The starting design was a 120-residue nanobody modelled against a ubiquitin-like domain-containing protein from Macrostomum lignano. It sat across two target helices and the loop between them, with its CDR2 strand running alongside the C-terminal tail of the target sequence. Every structure and binding effect described here was computed rather than measured.

Target sequence: MKLTILYLSKKTAIECTEDSYELLATKVAQEIGVPIAYQKLIYKGKSLHPGSLTEQGLKNNEKVMLIGSKAMDQSEADALSSIESIEKSIADLEIRLEIIREEFSDYSQGFVPTDLRHVFLRALTKRAASITSDAESCRSSLVALLGRSTSEFANRIRERRRNSLKLLDSLQAKAESLLADLLDDDEQATNSEAEDCTLD

Starting nanobody: QVQLQESGGGLVQAGGSLRLSCAASGSLFSRTIMGWYRQAPGKEREQVAGIFPGGSTFYADSVKGRFTISRDNDTVYLQMNSLKPEDTAVYYCAAYPLRGGRSYDSNYYWGQGTQVTVSS

Residues are numbered sequentially along each chain, not by an antibody scheme. In CDR1, Arg31 formed salt bridges with target Glu102 and Asp106. In CDR2, Phe52 and Phe58 covered a hydrophobic patch made of target Leu116, Val119, Phe120 and Ala123, while binder Thr57 and Tyr59 made backbone hydrogen bonds with the tail. In CDR3, Tyr96 met the target loop at Phe111 and Pro113. This was the first baseline, the best design so far, from which each new one was made and against which it was judged.

The first design changed Thr57 to Asn and Phe58 to Tyr, and was predicted to bind more tightly. Asn57 kept the backbone hydrogen bond with target Asp200, while Tyr58 retained the ring's packing against target Leu116, Val119 and Cys197 and also reached Leu199. Framework residues Tyr37 and Gln47 gained hydrogen bonds to target Asp115. The pair may have seated the binder more snugly, and both mutations entered the baseline.

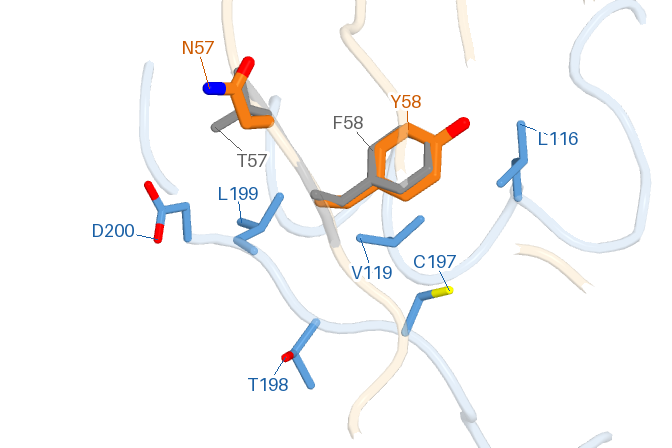
Phe58 to Tyr and Thr57 to Asn (old side chains gray, new ones orange), with target Leu116, Val119, Leu199 and Asp200 in blue. Only one of the repeated predictions is pictured each time, with dashes for its possible hydrogen bonds; the text follows the consensus of the predictions, so the two can differ.

Mutating Tyr96 to Ser and Tyr104 to Trp left predicted binding about the same. Ser96 still touched target Pro113 but lost the packing and hydrogen bond with Phe111, and Trp104 gave up a contact with target Gly110. A regained contact between binder Leu98 and target Asp106 may have partly compensated. Neither mutation was kept.

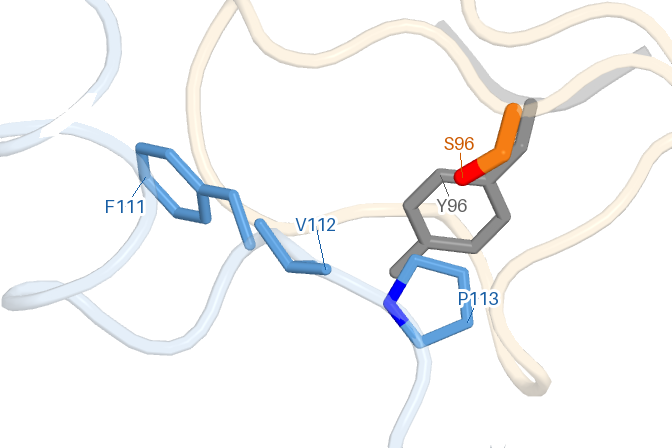
Tyr96 to Ser beside target Phe111, Val112 and Pro113.

With Ile33 to Gly and Asn57 to Asp, the nanobody was predicted to bind far more weakly. Glycine removed the side chain that had rested on target Pro113 and Leu116. Asp57 lost the backbone bond to target Asp200 and brought a negative charge close to that acidic residue. Lost packing and repulsion probably both contributed.

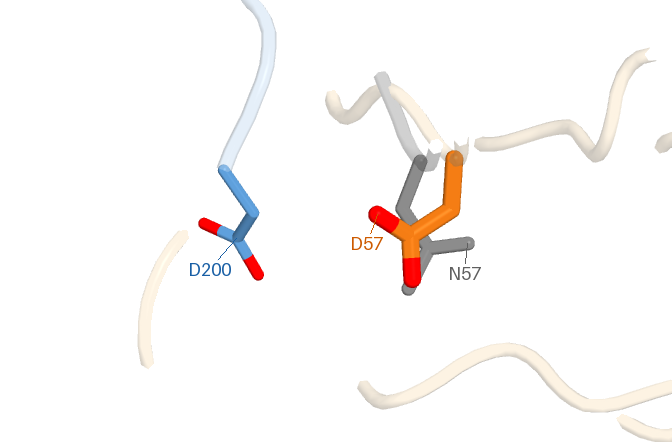
Asn57 to Asp beside target Asp200.

Next came Phe52 to Gly and Ser56 to Asp, for which predicted binding was much weaker. The complex could not be modelled with confidence. In the baseline, Phe52 had covered target Val119, Phe120 and Ala123, whereas Ser56 only grazed the surface, so stripping away the ring was the likelier cause.

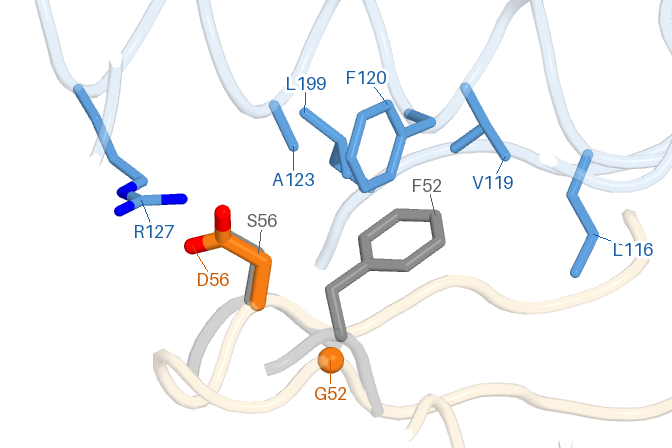
Phe52 to Gly and Ser56 to Asp laid onto the baseline pose, with target Val119, Phe120, Ala123 and Arg127.

A design combining Arg31 to Val with Tyr58 to Ile was predicted to bind far more weakly, and had no reliable pose. Valine could not reproduce arginine's salt bridges to target Glu102 and Asp106, and branched isoleucine was presumably a poor substitute for a flat ring between helix and tail. Either loss might have sufficed.

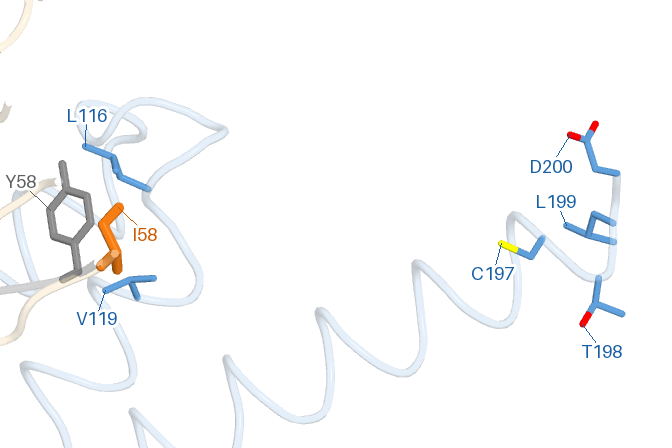
Tyr58 to Ile among target Leu116, Val119, Cys197 and Leu199.

Changing Arg31 to Leu and Tyr104 to Asn weakened predicted binding. Neither new side chain held a steady contact, so the salt bridges to target Glu102 and Asp106 disappeared along with the packing on Gly110. Since the Trp104 design had tolerated losing that packing, the missing positive charge seemed the better explanation.

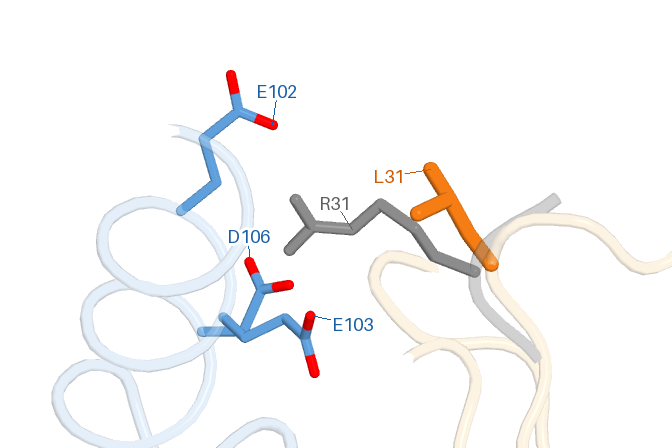
Arg31 to Leu near target Glu102, Glu103 and Asp106.

When Phe52 to Thr was paired with Tyr96 to Ala, the binder was predicted to bind much more weakly. No trustworthy placement emerged. Two aromatic rings had been removed, one from the target's hydrophobic helix face and one from its loop, and the small replacements probably left too little surface to bury.

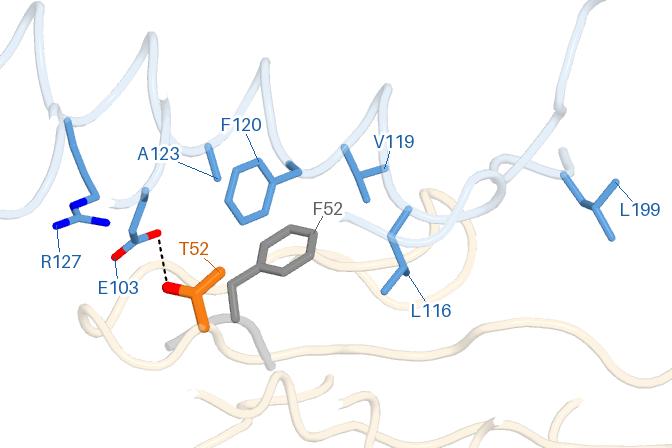
Phe52 to Thr with target Val119, Phe120 and Ala123.

Ser56 to Asn together with Tyr96 to Leu gave weaker predicted binding. Asn56 settled against target Ala123, but Leu96 lost target Phe111 and kept only Pro113. Hydrogen bonds from binder Asp61 to target Thr198 and from binder Tyr108 to target Asp115 also vanished. The Ser96 design had let go of Phe111 with no overall penalty, so these wider changes may have mattered more.

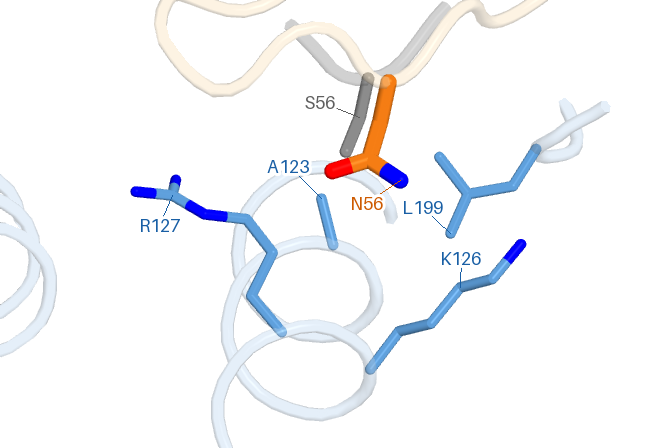
Ser56 to Asn near target Ala123, Lys126, Arg127 and Leu199.

The design carrying Tyr58 to Asp and Tyr96 to Phe was predicted to bind far more weakly, and its position on the target was uncertain. Phe96 lacked only a hydroxyl, whereas Asp58 put a short, charged group where a ring had lain among target Leu116, Val119, Cys197 and Leu199. Burying a charge is costly, making aspartate the main suspect.

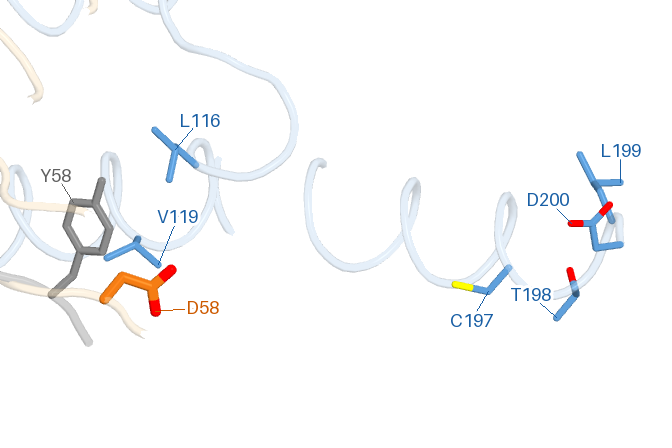
Tyr58 to Asp among target Leu116, Val119, Cys197 and Leu199.

After Arg31 to His and Tyr96 to Leu, predicted binding was weaker. Histidine, shorter than arginine and mostly uncharged, only brushed target Glu102 and formed no salt bridge. Leu96 again kept just target Pro113, and binder Tyr37 and Tyr108 lost their hydrogen bonds to target Asp115. Both mutations could have played a part.

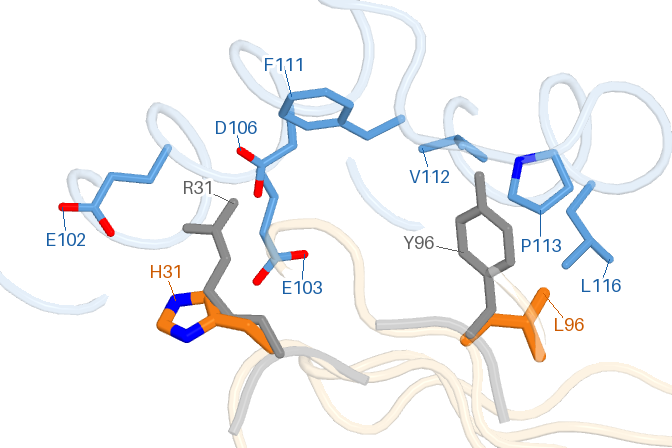
Arg31 to His and Tyr96 to Leu, with target Glu102, Asp106, Phe111 and Pro113.

Phe52 to Leu and Asn57 to Val produced a design predicted to bind more tightly. Leu52 touched only target Phe120, giving up Val119 and Ala123, but neighbouring binder Pro53 now also leaned on Phe120. Val57 kept the backbone bond with target Asp200 and added packing against it. Valine's preference for strands may have steadied the pairing with the tail, while leucine preserved a hydrophobic contact with the helix. This became the baseline.

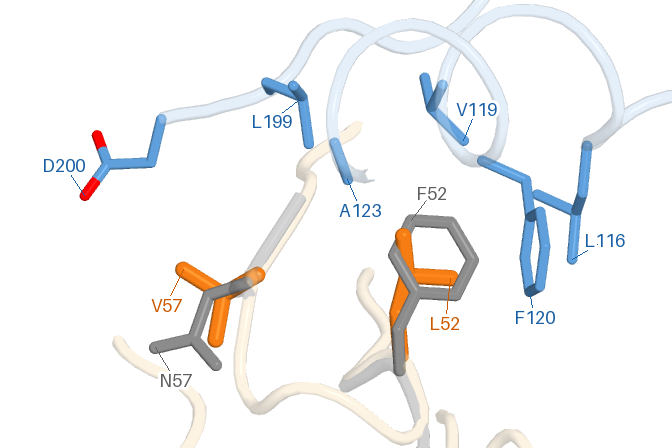
Phe52 to Leu and Asn57 to Val, with target Val119, Phe120, Ala123 and Asp200.

With Tyr59 to Ser and Arg102 to Met, predicted binding was essentially unchanged. Ser59 maintained the backbone bond with target Thr198 and traded packing on Asp200 for a hydrogen bond. Binder position 102 had no steady contact before or after. The backbone at position 59 appeared to matter more than its ring, and the baseline stood.

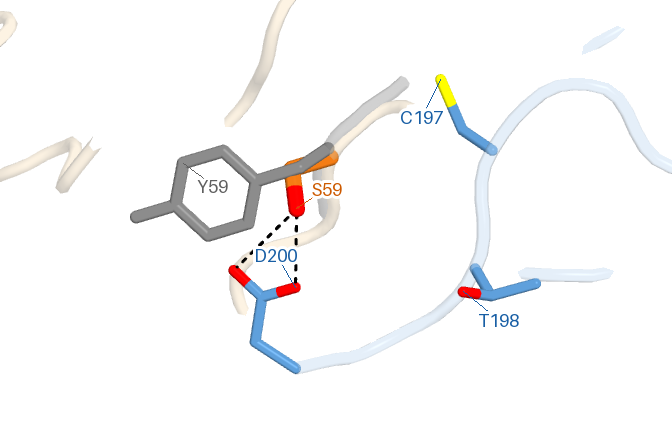
Tyr59 to Ser beside target Cys197, Thr198 and Asp200.

Mutating Val57 to Glu and Tyr58 to Phe greatly weakened predicted binding. Glu57 preserved the backbone bond but placed its carboxylate near target Asp200, and Phe58 no longer reached target Leu199. The parallel with Asp57 suggested that the acidic tail repelled a negative charge here.

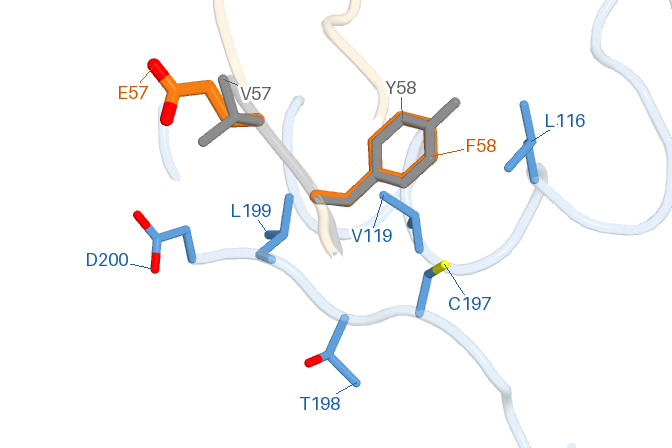
Val57 to Glu and Tyr58 to Phe, with target Leu116, Val119, Leu199 and Asp200.

Leu52 to Ile was then combined with Tyr96 to Arg, and the result was predicted to bind far more weakly. Ile52 touched target Val119 and Phe120, and Arg96 kept the hydrogen bond to target Phe111 while leaving Pro113. However, the whole binder shifted: its Ile33 lost target Leu116, and its Arg31 swapped target Asp106 for Glu103, coming close to the target's positively charged Arg127. This rearrangement may explain the penalty, though it could not be traced to one mutation.

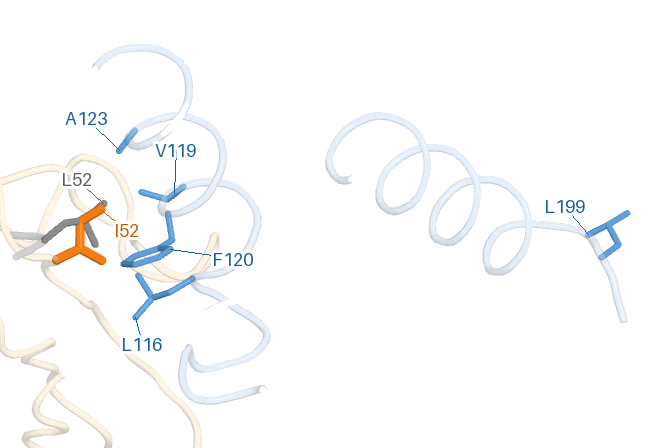
Leu52 to Ile with target Val119, Phe120 and Ala123.

For Gly54 to Arg with Tyr58 to Ile, the prediction was much weaker binding, without a dependable pose. Gly54 had lain just within reach of target Glu103 and Arg127, where a bulky cation might have been crowded or repelled. Ile58 had now appeared twice with this outcome, suggesting a need for the ring.

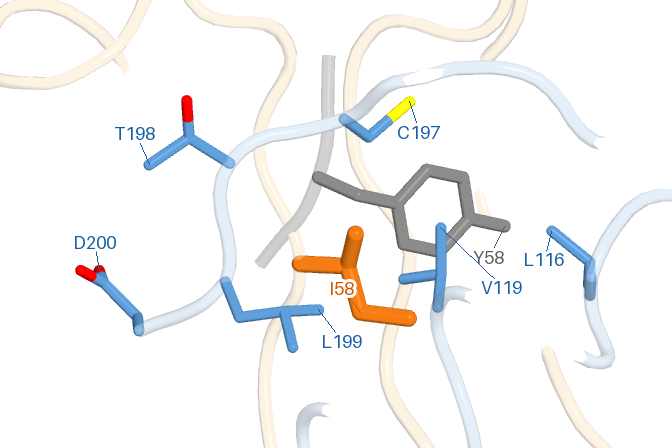
Tyr58 to Ile with target Leu116, Val119 and Cys197 through Asp200.

Val57 to Thr and Tyr58 to Phe restored two starting residues, and the design was predicted to bind more weakly. Thr57 kept the backbone bond but lost valine's packing on target Asp200, and binder Pro53 left target Phe120. Phe58 touched the same target residues as tyrosine, including Leu199, so the contacts did not explain any benefit from the hydroxyl. The milder penalty than with Glu57 and Phe58 isolated glutamate as worse than threonine.

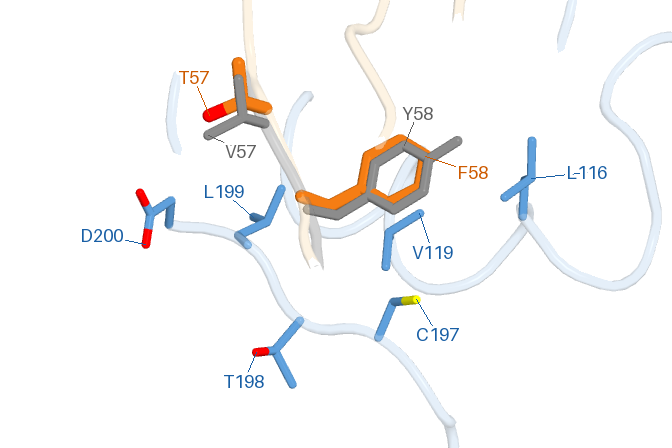
Val57 to Thr and Tyr58 to Phe, with target Leu116, Val119, Leu199 and Asp200.

A design with Leu52 to Thr and Tyr96 to Phe was predicted to bind far more weakly. Like the earlier Thr52 design, it could not be placed confidently. Small, polar threonine was probably unable to replace leucine against target Phe120, although the loss of the Tyr96 hydroxyl came with it.

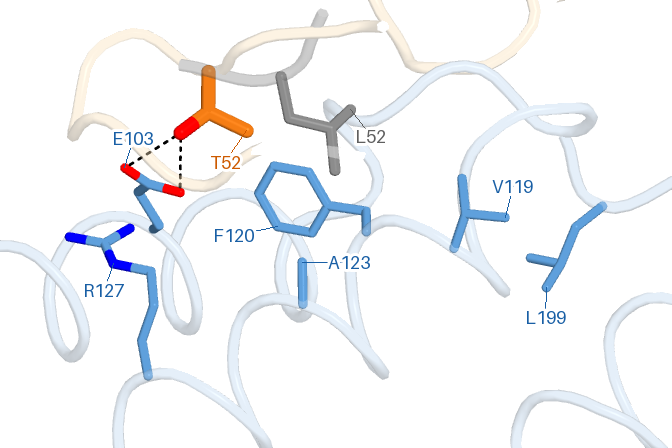
Leu52 to Thr near target Val119, Phe120, Ala123 and Arg127.

With Tyr96 to Phe and Asp105 to Glu, the nanobody was predicted to bind more tightly. Phe96 gave up the hydrogen bond to target Phe111 but stayed on Pro113 and gained Leu116. Binder Ile33 reached target Phe120, while binder Arg31 lost its salt bridge to target Asp106. Binder position 105 made no steady contact in either form, so better hydrophobic packing around Phe96 was a plausible cause, though Glu105 might have acted through the shape of CDR3. Both were kept. The result also pointed toward Asp58 and Thr52 as the liabilities in the earlier Phe96 designs.

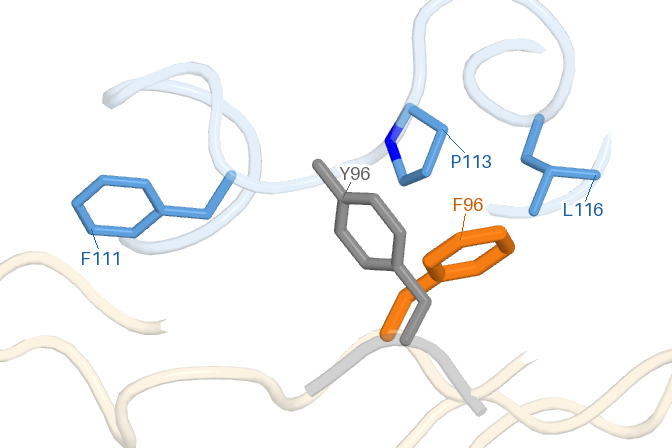
Tyr96 to Phe beside target Phe111, Pro113 and Leu116.

This last design was the best overall and was predicted to bind far more tightly than the start, with a confidently modelled interface. It carried Phe52 to Leu, Thr57 to Val, Phe58 to Tyr, Tyr96 to Phe and Asp105 to Glu.

Final nanobody: QVQLQESGGGLVQAGGSLRLSCAASGSLFSRTIMGWYRQAPGKEREQVAGILPGGSVYYADSVKGRFTISRDNDTVYLQMNSLKPEDTAVYYCAAFPLRGGRSYESNYYWGQGTQVTVSS

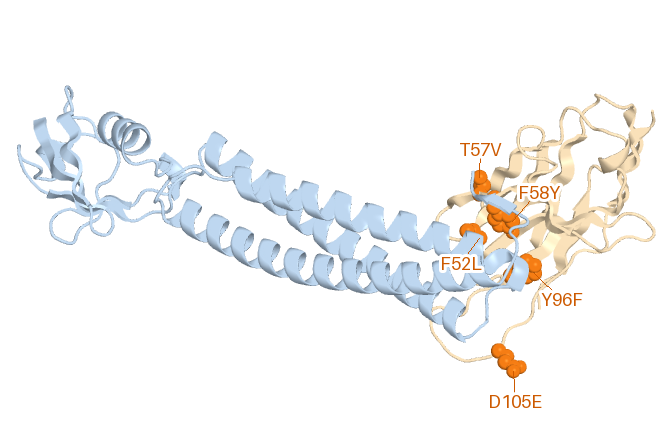
The final complex, with the target pale blue, the binder pale orange and side chains that differ from the start as orange spheres.

Because mutations came in pairs, most single-position preferences remained inferences. The predictions favored a binder that covered the target's hydrophobic patch while pairing with its tail. That meant an aromatic ring at binder position 58, preferably tyrosine, a sizeable hydrophobic residue such as leucine or phenylalanine at 52, and isoleucine retained at 33. Along the tail, they favored backbone pairing at 57 and 59, with uncharged valine at 57. Arginine at 31 suited the acidic helix around target Glu102, and phenylalanine at 96 suited target Pro113 and Leu116, while the side chains at binder positions 59 and 102 appeared more forgiving. The predictions argued against acidic residues at 57, glycine or threonine at 52, isoleucine or aspartate at 58, leucine or arginine at 96, and removing the positive charge at 31.